Mutating an antibody Fv against a ubiquitin-like domain

The site posed a problem of mixed chemistry: an antibody had to cover exposed hydrophobic side chains while also accommodating the charged residues and backbone groups around them. The target was a eukaryotic ubiquitin-like domain-containing protein, or possibly one domain of it. All complex structures and binding effects described here were predicted, and none was measured.

Target sequence: MFPIFVKTLTGETLTIDVCADYDVEYIKEVIEEKLGIFVEQQRLIWAGREIFYGTICSQNIAKESTLHVIFRFRGGD

Starting Fv: VH: EVQLVQSGGDLVQPGGSLRLSCAVSGFTFNFSLDTWVRQAPGRGLEWVSLIRADGSTNYADSVKGRFTISRDNSKNTLYLQMNSLRVEDTAVYYCARLELLLPRGRFRQYWGQGTLVTVSS VL: DIQMTQSPSALSASVGDRVTITCQASQDNFYQFNWYQQKPGKAPKLLIYDTDTLMTGVPSRFSGGGSGTDFTFTISSLQPEDIATYYCHQTDDDTWTFGQGTKVELK

Numbering runs sequentially along each chain, and residues with no heavy-chain or light-chain label belong to the target. In the starting model, the heavy chain met the Thr10 loop and the hydrophobic Leu35, Ile37, Phe71 and Phe73. The light chain covered Ile45, His68 and Ile70 and set aspartates against Arg43, Arg49 and Arg72. Each round mutated the best design so far, called the parent sequence.

In round 1, after heavy-chain G105F and light-chain L54M, the Fv showed a large loss in predicted affinity. The glycine, in CDR-H3, had only grazed Ile37 and Phe73, and the leucine had made no consistent contact. The variant could not be placed reliably on the target. A phenyl ring may have crowded the loop or cost it flexibility, but the mutations were not separated. Both were dropped.

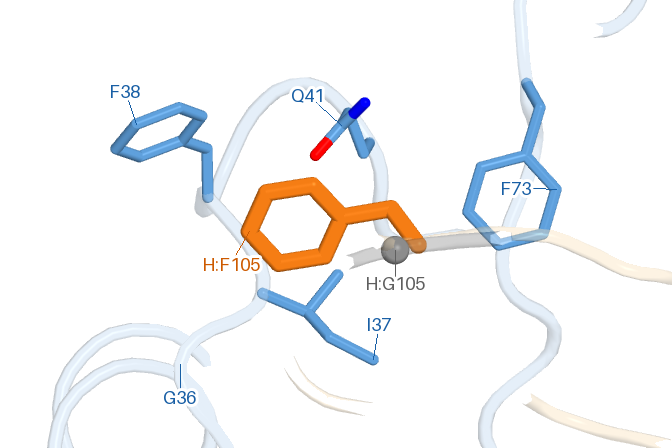
Heavy-chain G105F near Ile37 and Phe73, with the old side chain gray, the new one orange and target residues blue, as in all close-ups. Only one of the repeated predictions is pictured each time, with dashes for its possible hydrogen bonds; a bond that most other predictions lack is treated as absent in the text.

In round 2, heavy-chain L102Y and R106D were strongly favorable for predicted binding. The tyrosine kept the leucine's contacts with Leu35 and Ile37 and lay against Phe71 instead of Phe73, so a broad ring plausibly suited this hydrophobic patch. Heavy-chain residue 106 only brushed Phe73 in either form, though the charge reversal may have suited an arginine-rich site. Heavy-chain Phe107 also reached Leu9, and heavy-chain Phe31 gained a backbone hydrogen bond with Thr10 while leaving Leu35. The pair entered the parent sequence with the credit undivided.

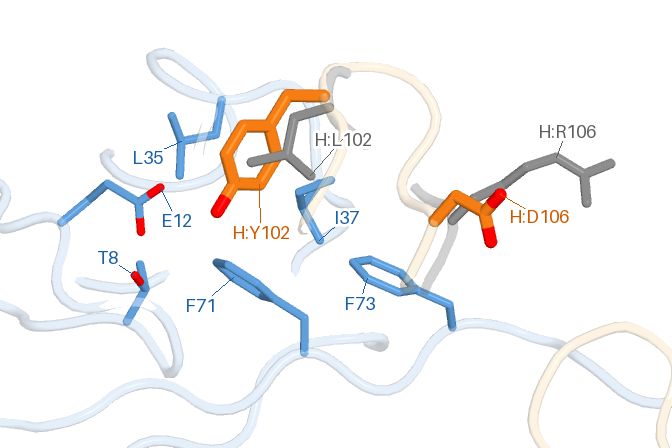
Heavy-chain L102Y and R106D with Leu35, Ile37, Phe71 and Phe73.

In round 3, following heavy-chain F31Y and light-chain D28Q, the Fv was predicted to bind more weakly. The tyrosine reproduced the phenylalanine's backbone hydrogen bond with Thr10 and its packing against Glu12. The aspartate had no stable contact in this parent, and the glutamine merely skimmed Gly48. These contacts did not explain the loss, and the parent sequence stayed.

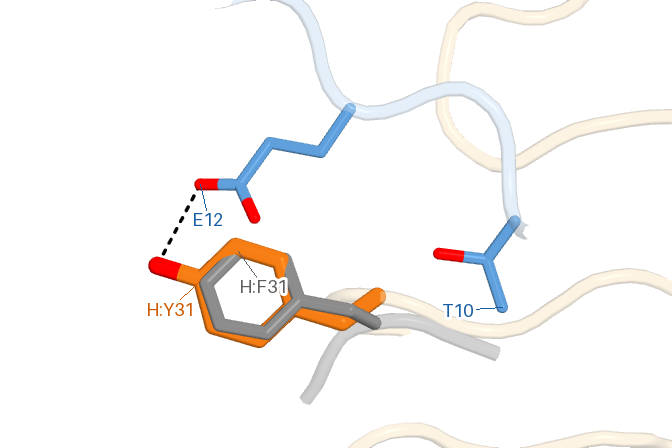
Heavy-chain F31Y beside Thr10 and Glu12.

In round 4, the heavy-chain F31V and F107K variant probably bound much worse, according to the prediction. No dependable arrangement of the complex emerged. Heavy-chain Phe31 had rested on Glu12, and heavy-chain Phe107 on Leu9 and Phe73. Putting a charged lysine against those hydrophobic residues was a plausible cause, though the shorter valine could have contributed. Neither was kept.

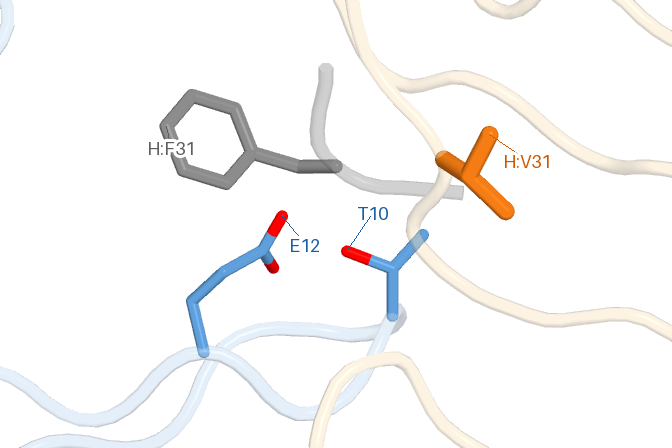
Heavy-chain F31V, overlaid on the parent's pose, with Thr10 and Glu12.

In round 5, as a result of heavy-chain A53L and L98Y, much predicted affinity was lost. The new leucine kept the alanine's main-chain hydrogen bond with Thr10 and added packing against Glu12, while the tyrosine remained as marginal to Thr10 as its predecessor. However, heavy-chain Phe31 lost its bond with Thr10, and light-chain Leu54 and Met55 let go of Gly76. The added bulk may have shifted the whole Fv, and the pair was discarded.

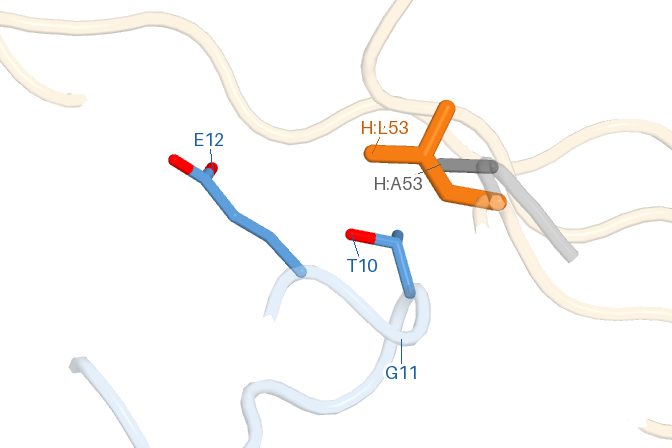
Heavy-chain A53L beside Thr10, Gly11 and Glu12.

In round 6, after heavy-chain G105M and light-chain Y31D, predicted affinity fell far below that of the parent sequence. The model gave no trustworthy placement. The tyrosine had covered Ile45 and His68 and made a backbone hydrogen bond with Arg43, so its removal was one suspect. The other was a long side chain replacing the glycine near Ile37 and Phe73. The variant was set aside.

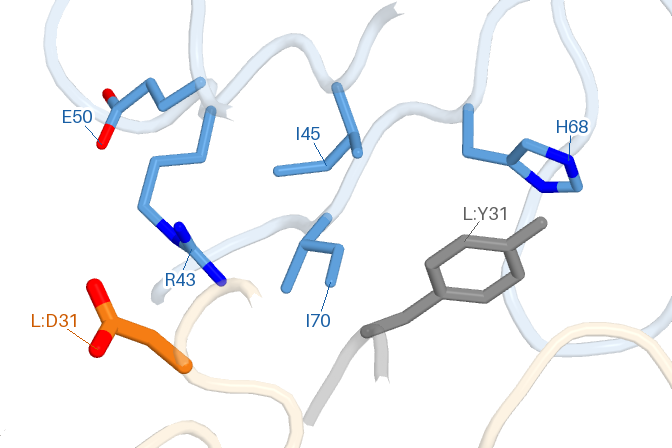
Light-chain Y31D, overlaid on the parent's pose, with Arg43, Ile45, His68 and Ile70.

In round 7, light-chain Y31D and Q32L were roughly neutral for predicted binding. The aspartate held none of the tyrosine's contacts, and the leucine lay against Ile70 as the glutamine had. Heavy-chain Leu100 picked up Thr8, and light-chain Leu54 gained a main-chain hydrogen bond with Gly75. The tyrosine thus appeared dispensable here, which pointed to G105M as the likelier problem in round 6. The parent sequence was unchanged.

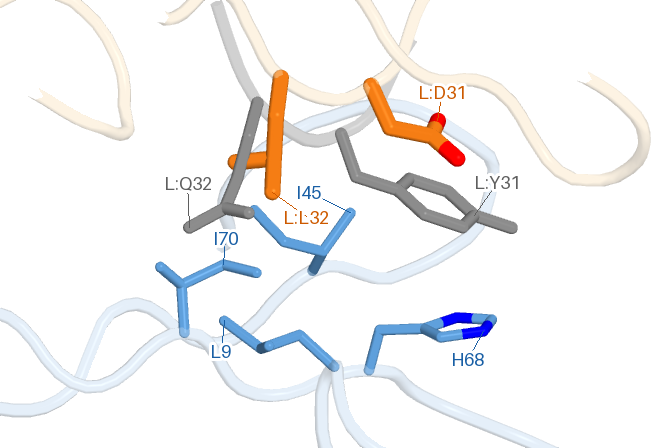
Light-chain Y31D and Q32L with Leu9, Ile45, His68 and Ile70.

In round 8, following heavy-chain S32K and light-chain D50N, the Fv was expected to bind far more weakly. Its position on the target became uncertain. The aspartate had formed salt bridges with Arg43 and Arg72, which a neutral amide cannot do. The serine had lain at the edge of Thr10, where a lysine might not fit. Either change could have been responsible, and both were left behind.

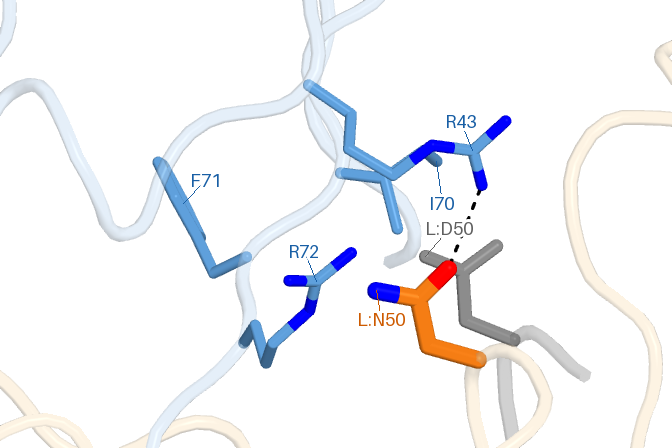
Light-chain D50N with Arg43, Ile70 and Arg72.

In round 9, the light-chain T53I variant probably bound better, as modelled. The threonine had hydrogen-bonded to Arg72 and rested against it. Isoleucine gave up the bond, kept the packing and reached Arg74, while light-chain Gly57 and Val58 lost main-chain bonds with Gly76 and Asp77. Arginine has a long aliphatic stem, and covering it was apparently worth more than the lost polar contacts. This single mutation joined the parent sequence.

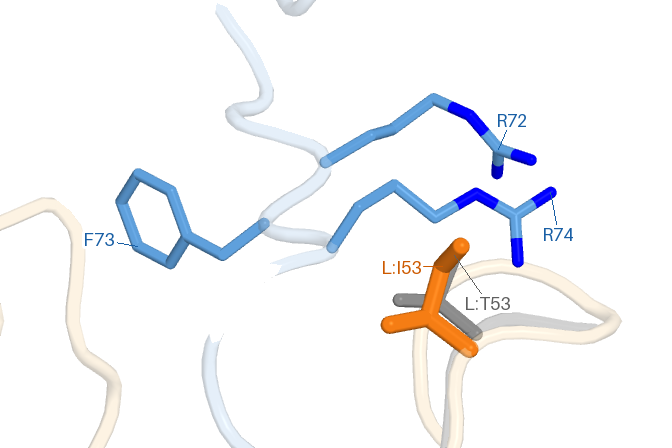
Light-chain T53I with Arg72, Phe73 and Arg74.

In round 10, as a result of light-chain Q32L and D92W, predicted affinity dropped sharply. The leucine stayed on Ile70, and the tryptophan reached Ile45 from a position that had made no lasting contact. Yet light-chain Tyr31 lost its backbone hydrogen bond with Arg43, and heavy-chain Phe107 left Leu9. Because Q32L had been tolerated in round 7, the bulky indole seemed the likelier disturbance. The pair was not carried forward.

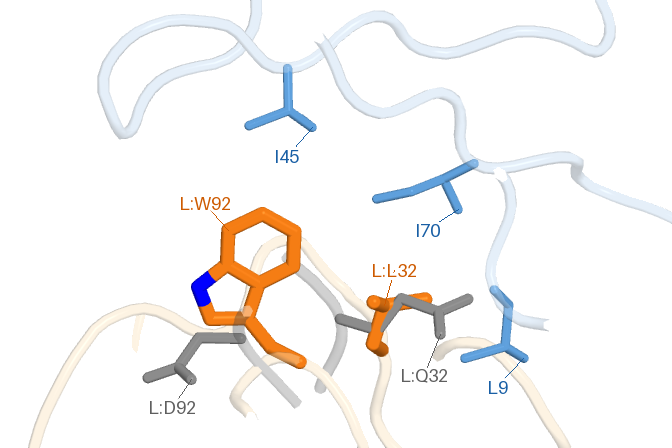
Light-chain Q32L and D92W with Leu9, Ile45 and Ile70.

In round 11, after heavy-chain L100F and light-chain D50E, the Fv showed a large deficit in computed affinity. The phenylalanine added Leu9 to the leucine's contacts with Thr10, Phe71 and Phe73, and the glutamate preserved the salt bridges with Arg43 and Arg72. Heavy-chain Phe107 lost Leu9, however, and light-chain Ile53 lost Arg74. The larger side chains may have displaced their neighbors, though the contacts hardly accounted for so large a loss. The parent sequence was retained.

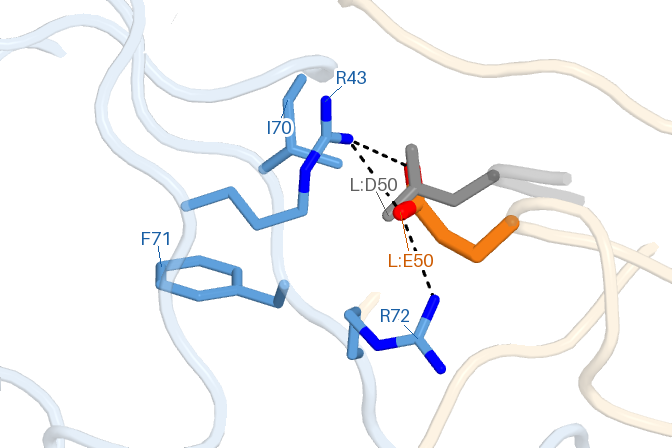
Light-chain D50E with Arg43, Ile70 and Arg72.

In round 12, heavy-chain F31H and light-chain N29Q were about neutral for predicted binding. The histidine did not maintain the phenylalanine's contact with Glu12, and either light-chain amide only skirted Gly48. A phenyl ring against an acidic residue had apparently been contributing little. Neither mutation was adopted.

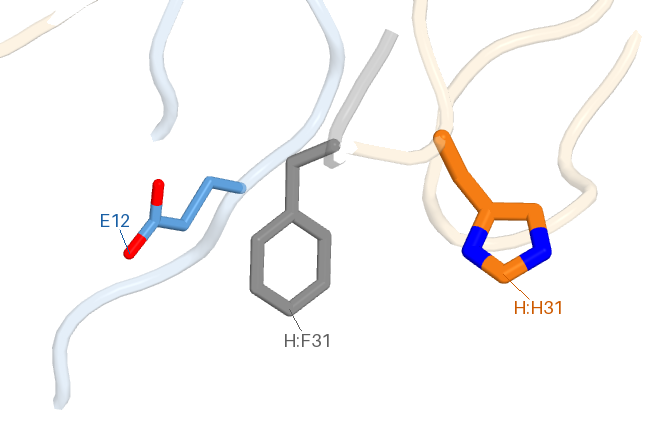
Heavy-chain F31H near Glu12.

In round 13, following light-chain Q32A and I53V, the Fv was predicted to bind about as strongly as before. The alanine largely withdrew from Ile70, and the valine kept Arg72 but not Arg74. Light-chain Tyr49 and Leu54 gained hydrogen bonds to the backbones of Phe71 and Gly75, perhaps compensating. The result suggested that nonpolar cover on Arg72 mattered more than reach to Arg74. The parent sequence stayed.

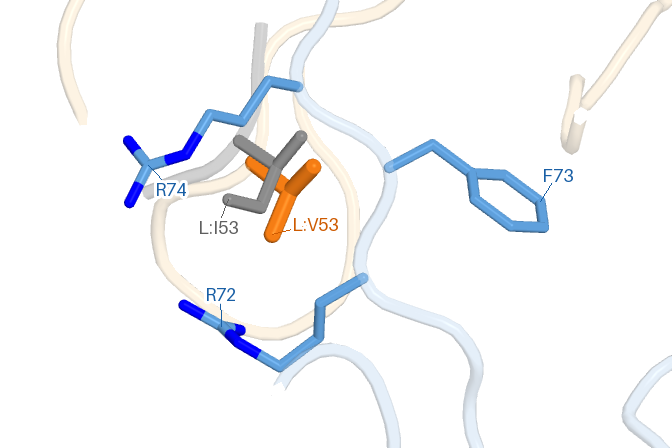
Light-chain I53V with Arg72, Phe73 and Arg74.

In round 14, the light-chain Q32L variant probably bound about equally, by prediction. The leucine touched Leu9 as well as Ile70, while heavy-chain Arg52 lost Thr10 and heavy-chain Leu100 lost Phe73. Extra hydrophobic contact brought no net benefit, and the mutation was not kept. Its neutrality alone strengthened the case against D92W in round 10.

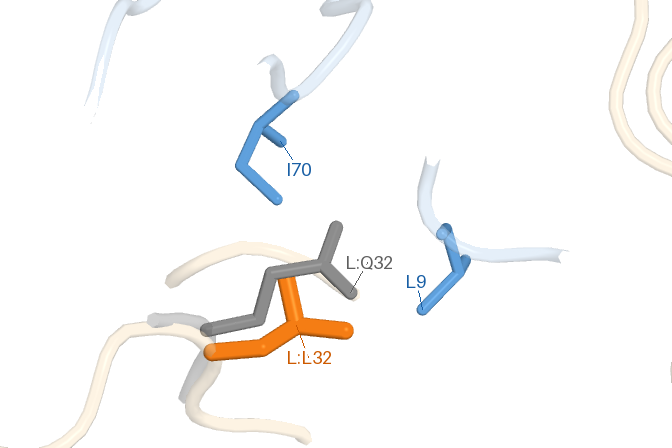
Light-chain Q32L with Leu9 and Ile70.

In round 15, as a result of heavy-chain A53D and light-chain D52M, predicted affinity was lost. The new aspartate kept the main-chain hydrogen bond with Thr10, but the methionine gave up a salt bridge with Arg72 and scarcely reached it. Light-chain Asp28 paired with Arg49 without rescuing the variant. The missing salt bridge was a plausible cause, as was an added acid in the vicinity of Glu12. Both mutations were dropped.

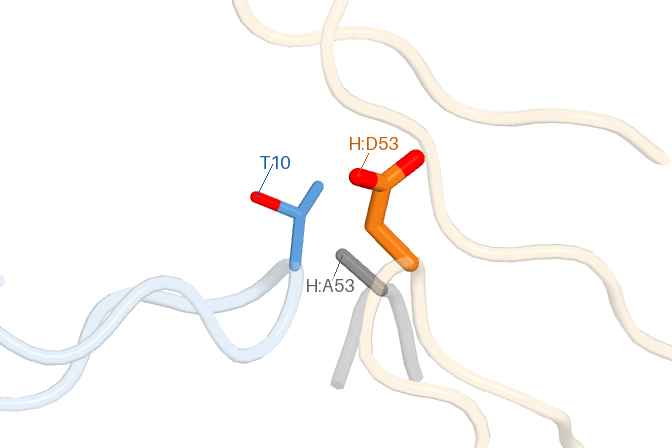
Heavy-chain A53D beside Thr10.

In round 16, after heavy-chain G105W and light-chain N29T, predicted affinity was far lower than the parent's. The tryptophan settled against Leu35, Ile37 and Phe73, but heavy-chain Tyr102 lost Ile37 and Phe71, and heavy-chain Leu100 lost Thr10. The threonine gave up only a faint contact with Gly48. The indole seemed to compete for an occupied patch, consistent with the other large replacements of this glycine. The variant was discarded.

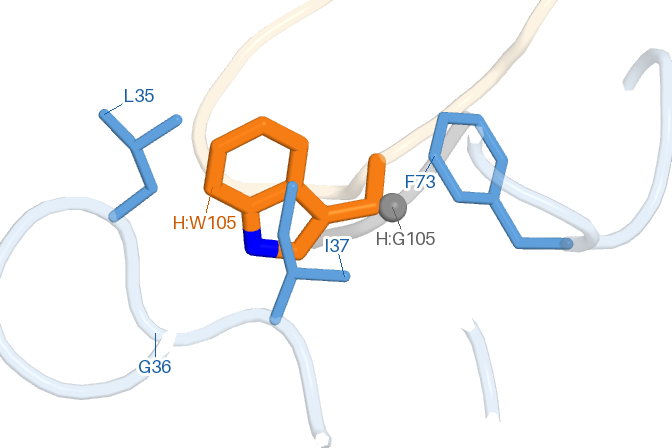
Heavy-chain G105W with Leu35, Gly36, Ile37 and Phe73.

In round 17, heavy-chain F31K and A53S were favorable for predicted binding. The lysine lay against Glu12, as the phenylalanine had, and added a salt bridge. The serine kept the main-chain hydrogen bond with Thr10 and added a side-chain bond to its backbone. Heavy-chain Tyr102 also reached Glu12, while heavy-chain Leu100 left Phe73. Both mutations offered polar partners to a polar edge, so neither could be credited alone. Both were kept.

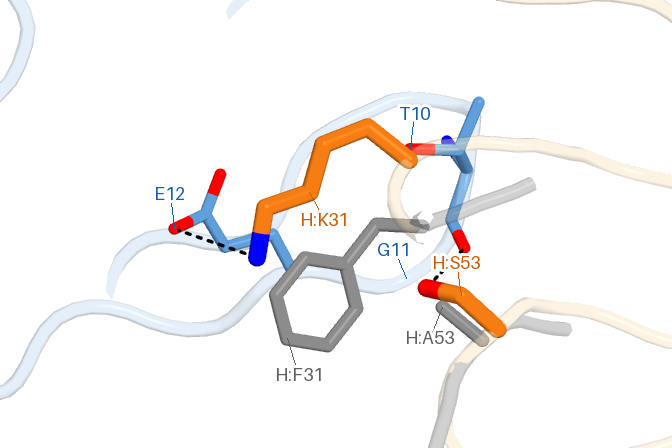
Heavy-chain F31K and A53S with Thr10, Gly11 and Glu12.

That variant was the best overall. It carried heavy-chain F31K, A53S, L102Y and R106D and light-chain T53I, had a confidently modelled interface, and was predicted to bind far better than the starting Fv.

Final Fv: VH: EVQLVQSGGDLVQPGGSLRLSCAVSGFTFNKSLDTWVRQAPGRGLEWVSLIRSDGSTNYADSVKGRFTISRDNSKNTLYLQMNSLRVEDTAVYYCARLELLYPRGDFRQYWGQGTLVTVSS VL: DIQMTQSPSALSASVGDRVTITCQASQDNFYQFNWYQQKPGKAPKLLIYDTDILMTGVPSRFSGGGSGTDFTFTISSLQPEDIATYYCHQTDDDTWTFGQGTKVELK

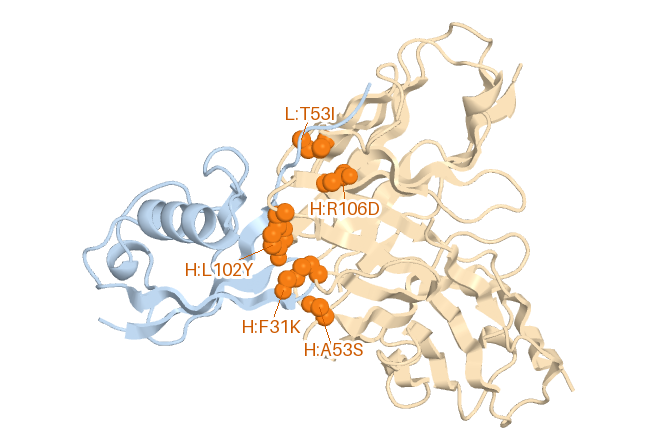
The whole final complex, with the target pale blue, the Fv pale orange and side chains that differ from the start as orange spheres.

For this target, the predictions favored an aromatic side chain at heavy-chain 102 over Leu35, Ile37 and Phe71, supported by heavy-chain Leu100 on Thr10 and heavy-chain Phe107 on Leu9. At the polar edge they favored a positive charge at heavy-chain 31 for Glu12 and a small hydroxyl at heavy-chain 53 for the Thr10 backbone. Opposite the arginines they favored aspartate at light-chain 50 and 52, a branched nonpolar residue at light-chain 53 along Arg72 and, less clearly, an acid at heavy-chain 106. Light-chain 31 and 32 tolerated change. Most of these preferences were inferred from paired mutations, and only T53I improved the prediction in isolation.

The predictions disfavored variants that replaced heavy-chain Gly105 with a large residue, added bulk at heavy-chain 53 or 100 or light-chain 92, put lysine at heavy-chain 32 or 107, or altered the light-chain aspartates facing Arg43 and Arg72. New hydrophobic contact was best avoided wherever it pushed aside contacts already in place.